# Nanobody mutations at the surface of a lipocalin-like protein

The target is a lipocalin-like domain-containing protein from Flavobacteriaceae.

Target sequence: MKTKTLFFITLFGILFASCESELSTKDFMVDSWQTTYLKIEMVTVNKTDSLQVYEDKFENNPTLVAQSKYNKDGTFSAWFKNKKGEQVSKSTGKWNVVKDSLTVEFNYGGRDMKVSYFITKTDEGFIGKSTYDWDEDGDFDDLLTMETKRIKTD

Starting nanobody, numbered sequentially along the chain: QVQLQESGGGLVQAGGSLRLSCTYSGQTLGILALGWFRQAPGKERETVATIITSSGSTQYADAVKGRFTISRDNAKDTVYLEMNSLKPEDTAVYYCASLRLTPVFKLEPNWGQGTQVTVSS

Modelled complex:
Amino acid sequence: MKTKTLFFITLFGILFASCESELSTKDFMVDSWQTTYLKIEMVTVNKTDSLQVYEDKFENNPTLVAQSKYNKDGTFSAWFKNKKGEQVSKSTGKWNVVKDSLTVEFNYGGRDMKVSYFITKTDEGFIGKSTYDWDEDGDFDDLLTMETKRIKTD
Amino acid sequence: QVQLQESGGGLVQAGGSLRLSCTYSGQTLGILALGWFRQAPGKERETVATIITSSGSTQYADAVKGRFTISRDNAKDTVYLEMNSLKPEDTAVYYCASLRLTPVFKLEPNWGQGTQVTVSS
Repeated sequence: MKTKTLFFITLFGILFASCESELSTKDFMVDSWQTTYLKIEMVTVNKTDSLQVYEDKFENNPTLVAQSKYNKDGTFSAWFKNKKGEQVSKSTGKWNVVKDSLTVEFNYGGRDMKVSYFITKTDEGFIGKSTYDWDEDGDFDDLLTMETKRIKTD
Repeated sequence: QVQLQESGGGLVQAGGSLRLSCTYSGQTLGILALGWFRQAPGKERETVATIITSSGSTQYADAVKGRFTISRDNAKDTVYLEMNSLKPEDTAVYYCASLRLTPVFKLEPNWGQGTQVTVSS
């Protein structure tokens, strides 16, 4: 009895660890998020130029804080929260995830726009990475990194 | 949208100086960077100078380092390009640009109409 009980508990513990391995990134994204870190690495026109970095840690009563909500029906919203705690610049649209790639389609200022992120889960939220081209030269060397935490929005 | 309007271009002799100004207006919430770009006839547009609004950090193309200075007056919603020791190869249309962050972290560039700078020998 003691030997069978110990073996059964050990086997059960192994099975539970295996079952806890991972939520899909799509299921994980169904939540509300606040950005806690943003880094943008800008490559100038000449590839021999120095890299310019924008970095924000959202400390000490930030001027703007981005928040978002991803719904299980494939809709989403995102907005800034200002120093008064008001929502401003709200965007709405659709989202999807294939493996670890998040794609968001939204209307902003009357234009339909699309952005994609590579998602890495963290203990408090996620890291999202995307590329862009500020000078429109077709060289997508500019890198955006964001970190988030889970929040309540209701 | 951000609206940008350049001024201060013109004709100047080599070795001279000009100051370009750019006022920005409209949906300016979330502007994180401003910059000056130029395009000479038959060439691609190139970065001249950039400034990060939060830190004041600046960057310059190698061709203009030590001669050009980007600065910003936040109270006037204006970015400047101080151009000294001008050379004929600085002749171009100069564009002001802004980079605005949206809440979904899509970066939105906006461009001015441009101002002509002509440097004669």

The structures and changes in binding described here are computed predictions, and none has been measured.

## CDR1 and CDR3 at the target's strands

Problem: What does p.Gly30Ser, in CDR1, do to the starting design?

Solution: It is predicted to be neutral. Gly30 only grazes the target's Leu64, whereas serine rests against target Phe80. Other contacts come and go, including a new hydrogen bond from binder Gln27 to target Ser89, with no net benefit. The starting design remains the best design so far.

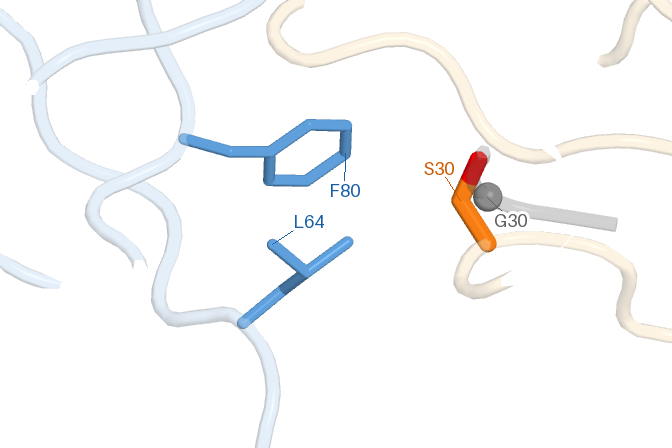
p.Gly30Ser with target Leu64 and Phe80, showing the old side chain in gray, the new one in orange and target residues in blue. In every panel, a dashed line is a polar contact in that particular model; the text goes by what most predictions agree on, which may be fewer bonds.

Problem: How does p.Val104Thr, in CDR3, affect binding?

Solution: A weaker binder is expected. Val104 lies against the target's Phe76 and Phe106, and its backbone hydrogen-bonds to target Tyr117. Threonine is similar in shape but swaps a methyl for a hydroxyl, and here it keeps only the Phe106 contact. The lost contacts may explain the cost in this setting, and the mutation is dropped.

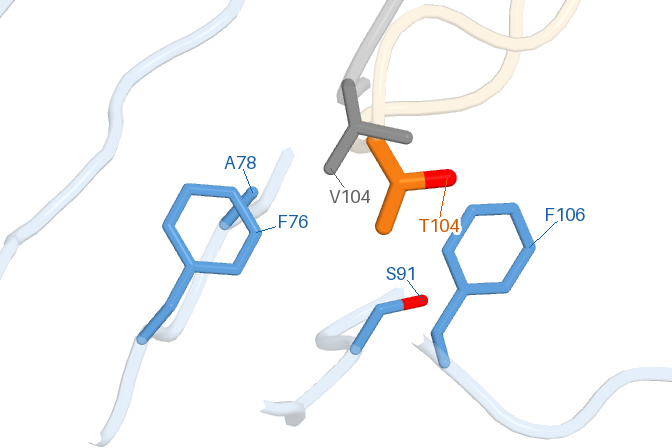
p.Val104Thr with target Phe76, Ala78, Ser91 and Phe106.

Problem: What follows from p.Ser98Ile, near the start of CDR3?

Solution: The prediction is neutral, and serine stays. Ser98 hardly reaches the target's Trp134, and isoleucine finds no lasting partner on the target. Extra hydrophobic bulk probably offers little when it has nothing to lie against.

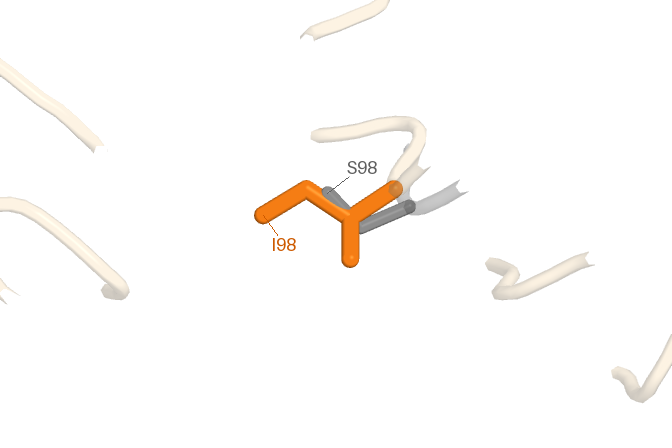
p.Ser98Ile, with no target residue near enough to draw.

Problem: How does the design fare with p.Leu107Met in CDR3?

Solution: This mutation is predicted to be deleterious and is discarded. Leu107 nestles against the target's Ile40, Tyr132 and Leu144, while methionine reaches only the first two. In this pose, branched leucine may fill the hydrophobic patch better than a slender, flexible chain.

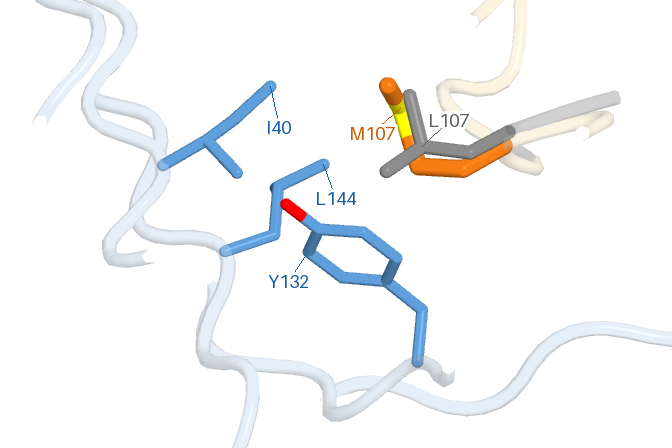
p.Leu107Met with target Ile40, Tyr132 and Leu144.

## The three loops around target Gln52, Tyr54 and Trp134

Problem: What is the effect of p.Ser57Asn in CDR2?

Solution: The design is expected to be a weaker binder, so serine is retained. The backbone of Ser57 hydrogen-bonds to the target's Gln52, but Asn57 makes no consistent target contact. A larger side chain may disturb the backbone's position, even though it is still polar.

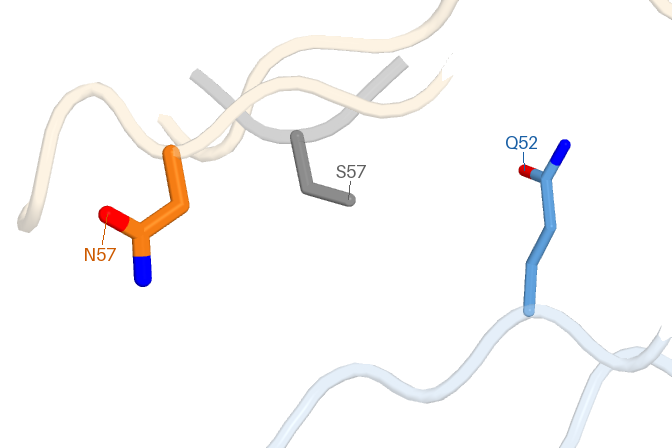
p.Ser57Asn with target Gln52.

Problem: What happens with p.Leu32Val in CDR1?

Solution: No real change in binding is predicted, and leucine stays. Leu32 touches the target's Ile40 and Tyr54, and the shorter valine keeps only Tyr54. Binder Ala33 and Thr50 also lose touch with target Trp134, which suggests that some of these hydrophobic contacts are dispensable.

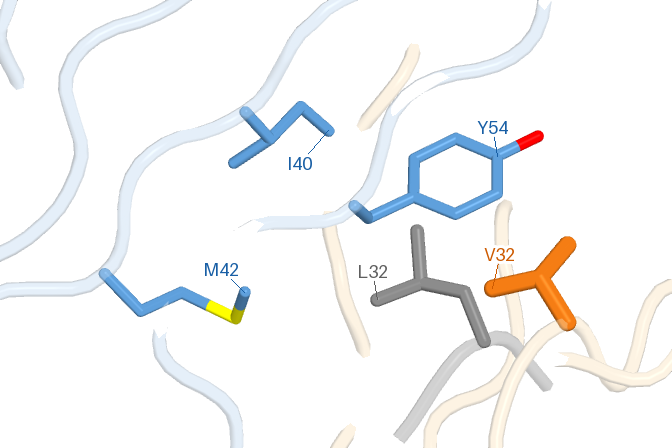
p.Leu32Val with target Ile40, Met42 and Tyr54.

Problem: How does p.Thr50Met in CDR2 fare together with p.Leu99Tyr and p.Pro103His in CDR3?

Solution: The combination is predicted to be deleterious and is set aside. Met50 gains the target's Met42 but gives up threonine's hydrogen bond to target Gln52. Tyr99 stays against target Trp134, as leucine does, and adds a hydrogen bond to its backbone. His103 loses proline's contacts with target Ala78 and Trp79 while hydrogen-bonding to Ser89 and Ser91. New hydrogen bonds thus guarantee nothing, although no single mutation can be blamed.

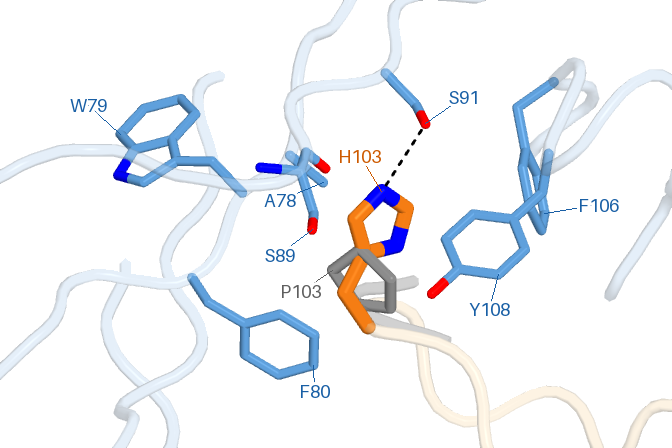
p.Pro103His with target Ala78, Trp79, Phe80, Ser89, Ser91, Phe106 and Tyr108.

Problem: What results from p.Leu34Glu in CDR1 with p.Phe105Thr and p.Leu107Ser in CDR3?

Solution: Together they are predicted to be neutral, and none is kept. Phe105 contacts the target's Thr35, Leu38, Ala66, Tyr117, Leu144 and Met146, whereas Thr105 rests only on Val115. Ser107 abandons leucine's hydrophobic patch and just brushes target Tyr108. Glu34 loses leucine's faint contact with target Trp134. The nanobody shifts its pose and gains contacts elsewhere, but these do not clearly explain why such losses are tolerated.

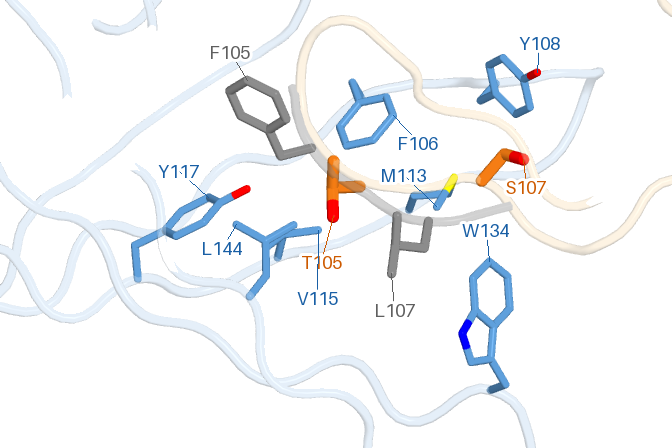
p.Phe105Thr and p.Leu107Ser with target Phe106, Tyr108, Met113, Val115, Tyr117, Trp134 and Leu144.

## The base and tip of CDR3, and the neighboring loops

Problem: What does p.Ala97Pro do at the base of CDR3?

Solution: It yields what is expected to be a weaker binder, so alanine remains. Neither residue has a stable target contact, yet binder Ala33 loses target Trp134 and binder Ser57 loses its bond to target Gln52. Proline restricts the backbone and lacks an amide hydrogen, so it may distort the support for the loops.

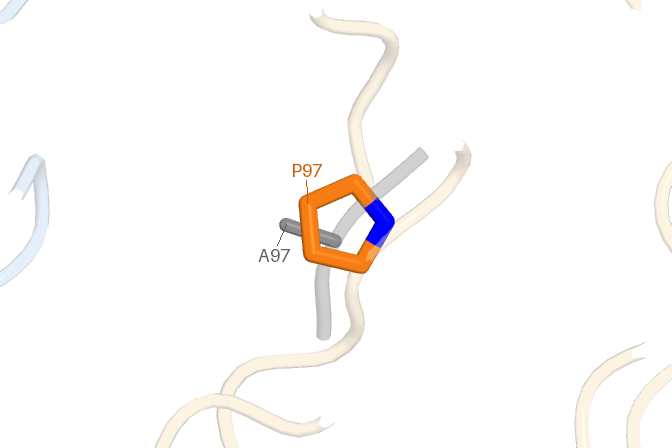
p.Ala97Pro, with no target residue close enough to show.

Problem: How does p.Ser57Tyr in CDR2 compare with the best design so far?

Solution: Tyrosine is predicted to be deleterious and is not adopted. It leans on the target's Gln52, but the backbone hydrogen bond made by Ser57 disappears. Asparagine loses the same bond, which suggests that a small residue suits this position.

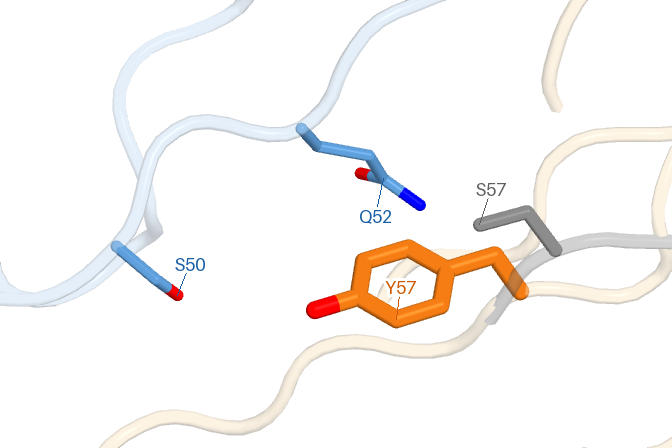
p.Ser57Tyr with target Ser50 and Gln52.

Problem: What comes of p.Gly30Ser in CDR1 combined with p.Val104Leu and p.Phe105Trp in CDR3?

Solution: A weaker binder is expected, and all three are dropped. Ser30 again meets the target's Phe80. Leu104 adds target Ala78 and Ser91 to valine's partners but loses the backbone bond to Tyr117. Trp105 keeps its own bond to Tyr117 but loses target Leu38 and Leu144. Since p.Gly30Ser alone is neutral, the larger CDR3 residues may fit poorly, though their effects cannot be separated.

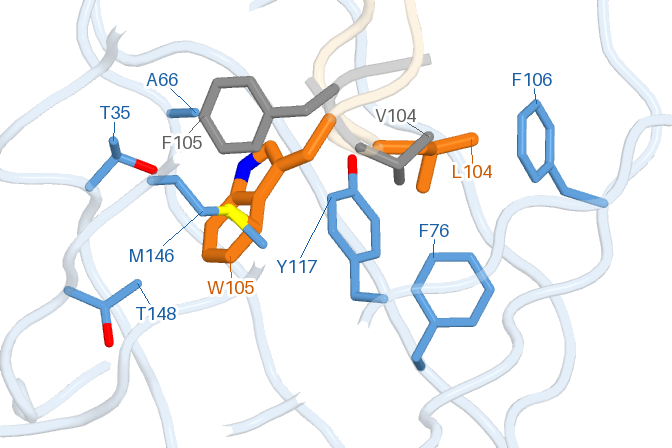
p.Phe105Trp and p.Val104Leu with target Thr35, Ala66, Phe76, Phe106, Tyr117, Met146 and Thr148.

Problem: What is the outcome of p.Thr50Leu in CDR2 with p.Leu99Trp and p.Leu107Arg in CDR3?

Solution: This set is predicted to be strongly deleterious and is rejected. No reliable binding arrangement emerges, so new contacts cannot be assigned. Leucine cannot make the side-chain hydrogen bond that threonine offers target Gln52, tryptophan adds bulk beside target Trp134, and arginine brings charge to a hydrophobic patch. Any of these could contribute.

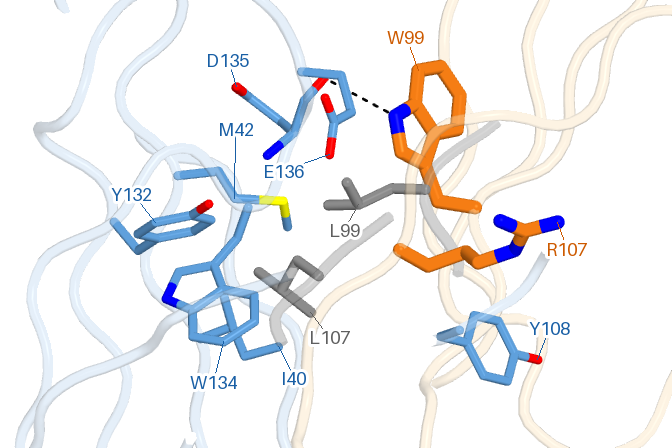
p.Leu107Arg and p.Leu99Trp with target Ile40, Met42, Tyr108, Tyr132, Trp134, Asp135 and Glu136.

Problem: How does binding respond to p.Thr50Val in CDR2 with p.Pro103Val and p.Val104Ala in CDR3?

Solution: The design is expected to be a much weaker binder and is not pursued. Val50 loses the target's Gln52 and Trp134. Val103 trades proline's contacts with target Trp79, Phe80 and Ser89 for Ser91 and Phe106, and the small Ala104 no longer reaches target Phe76. The pose moves, placing binder Glu44 near the like-charged target Asp137. Poorer packing and repulsion may both matter.

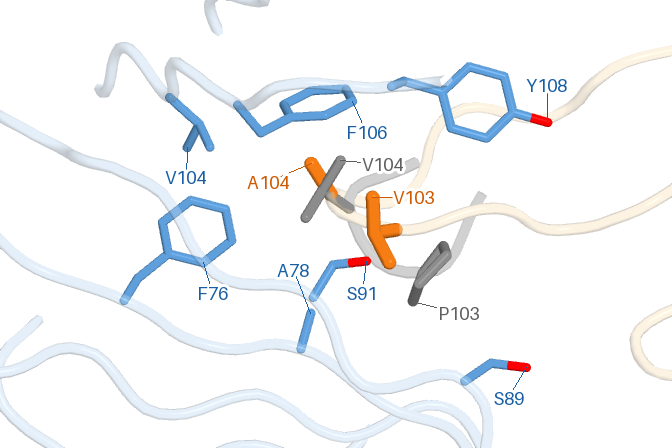
p.Pro103Val and p.Val104Ala with target Phe76, Ala78, Ser89, Ser91, Val104, Phe106 and Tyr108.

Problem: What does p.Leu99Asp in CDR3 do?

Solution: It is predicted to be deleterious, so the starting design is still the best design so far. Leu99 lies against the target's Trp134, while aspartate merely skims target Met42. The pose changes, and binder Ala33, Phe37 and Thr50 also leave Trp134. A carboxylate probably suits this aromatic neighbor poorly, and a new salt bridge from binder Lys106 to target Asp142 does not compensate.

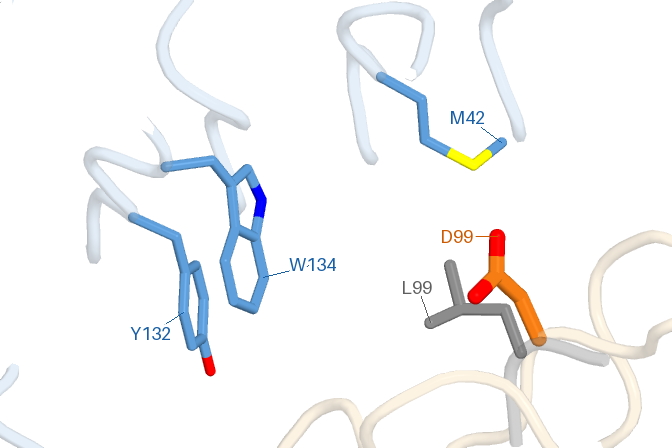
p.Leu99Asp with target Met42, Tyr132 and Trp134.

## CDR3 and CDR2 among the target's aromatic residues

Problem: What is the effect of p.Leu101Tyr in CDR3?

Solution: The mutation is predicted to be beneficial, and this becomes the best design so far. Leu101 only grazes the target's Leu38, Phe80 and Leu144, whereas tyrosine sits firmly against Leu38, Tyr54 and Phe80. Its broad ring likely fills space that leucine leaves open. Binder Ser54 also gains contact with target Tyr54 and a hydrogen bond to the backbone of Glu55, although binder Ser57 loses its bond to target Gln52.

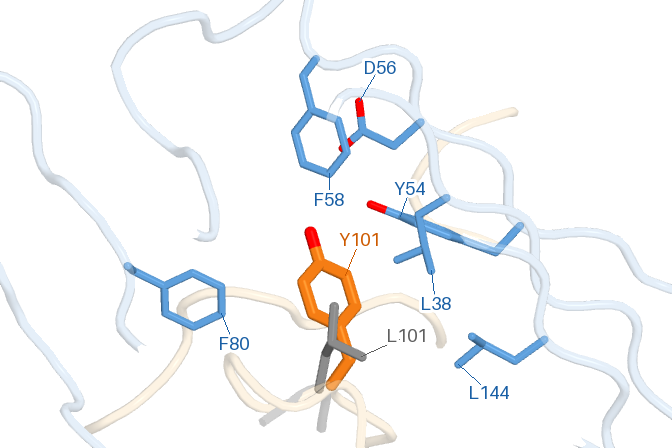
p.Leu101Tyr with target Leu38, Tyr54, Asp56, Phe58, Phe80 and Leu144.

Problem: With Tyr101 in place, what does p.Pro109Leu in CDR3 do?

Solution: A weaker binder is expected, so proline stays. Both residues rest on the target's Trp134, but binder Leu32, Thr47 and Ile52 lose contacts with target Met42, Val45 and Gln52, respectively. In this setting, removing proline's rigidity may alter how the nanobody sits.

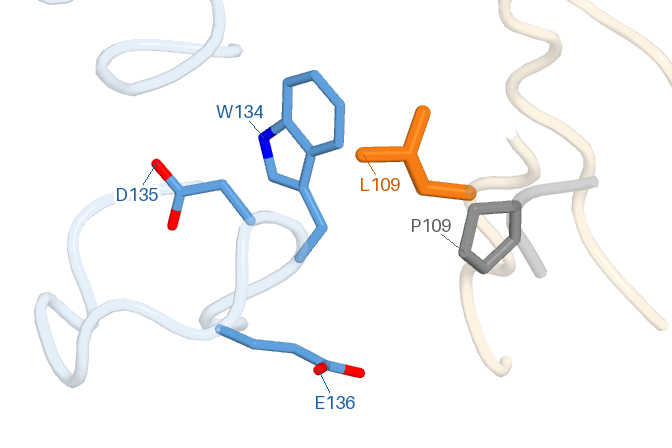
p.Pro109Leu with target Trp134, Asp135 and Glu136.

Problem: How does p.Ser54Asn in CDR2 affect the design carrying Tyr101?

Solution: It is expected to give a stronger binder, and Asn54 joins Tyr101 in the best design so far. Like serine, asparagine touches the target's Tyr54 and hydrogen-bonds to the backbone of target Glu55. The amide might make that bond with better geometry, but the contacts themselves do not explain the gain.

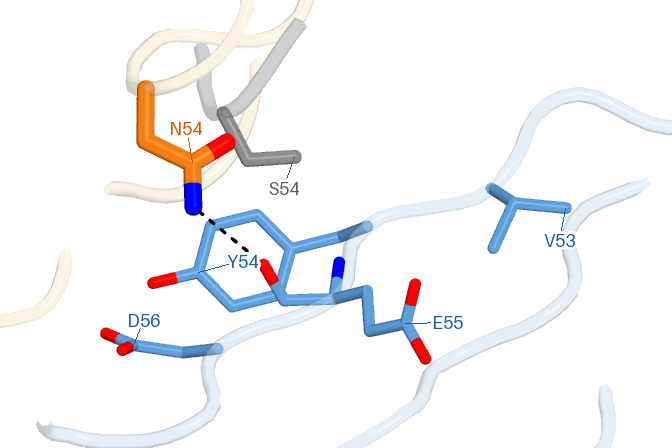
p.Ser54Asn with target Val53, Tyr54, Glu55 and Asp56.

Problem: What happens when p.Thr102Leu, p.Val104Thr and p.Pro109Leu, all in CDR3, are added to the best design so far?

Solution: The combination is predicted to be beneficial, and all three are kept. Thr102 by now scarcely touches the target's Phe80, while Leu102 settles against target Phe106, Tyr108 and Met113. Thr104 this time retains valine's contacts with target Phe76 and Phe106 and its backbone bond to Tyr117. Leu109 exchanges proline's now faint contact with target Trp134 for Phe140. The mutations at 104 and 109 are each deleterious alone in earlier designs, so context appears to matter. The new hydrophobic packing of Leu102 is a plausible contributor, but it is never tested alone.

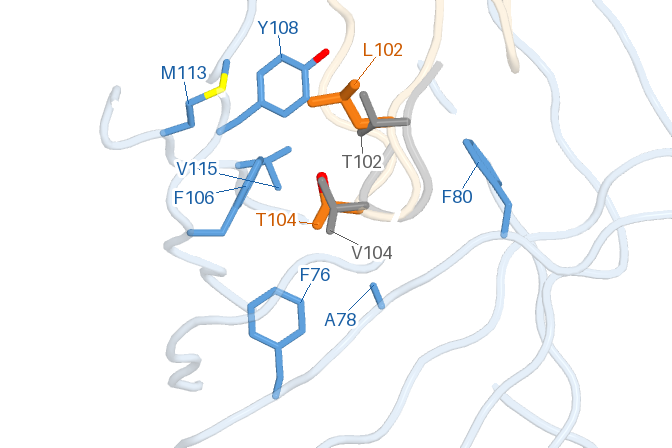
p.Val104Thr and p.Thr102Leu with target Phe76, Ala78, Phe80, Phe106, Tyr108, Met113 and Val115.

## The whole interface

The best design overall carries p.Ser54Asn, p.Leu101Tyr, p.Thr102Leu, p.Val104Thr and p.Pro109Leu. Its interface is modelled with confidence, and it is expected to be a much stronger binder than the starting nanobody.

Final sequence: QVQLQESGGGLVQAGGSLRLSCTYSGQTLGILALGWFRQAPGKERETVATIITNSGSTQYADAVKGRFTISRDNAKDTVYLEMNSLKPEDTAVYYCASLRYLPTFKLELNWGQGTQVTVSS

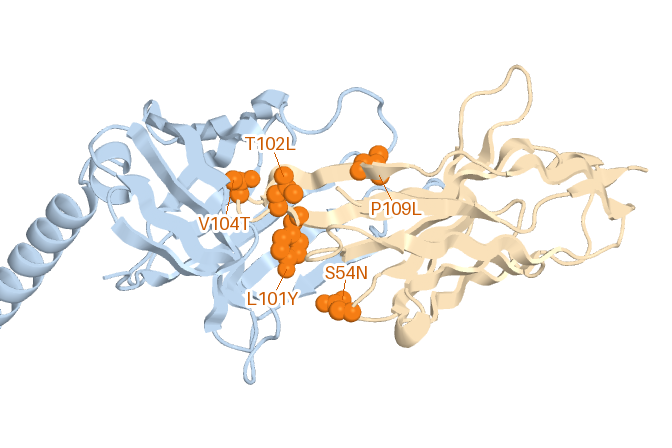
The final complex, with the target in pale blue, the binder in pale orange and side chains that differ from the start as orange spheres.

The predictions favor a largely hydrophobic CDR3 fitted against the target's strands. An aromatic residue at binder position 101 bridges target Leu38, Tyr54 and Phe80, and leucine at 102 covers target Phe106, Tyr108 and Met113. Binder Pro103 lies on target Ala78 to Phe80, while a compact, branched residue at 104 meets target Phe76 and Phe106. Threonine at 104 and leucine at 109 are supported only in the final combination. Binder Phe105 and Leu107 supply further hydrophobic packing, although a shifted pose tolerates their replacement.

In CDR2, the predictions favor modest polar residues: Thr50 and Ser57 at the target's Gln52, and Asn54 at the backbone of target Glu55. They disfavor larger residues at binder position 57, proline at 97, aspartate at 99 and methionine at 107. Every design that replaces binder Thr50 or Pro103 is also predicted to bind more weakly, though always with other mutations present.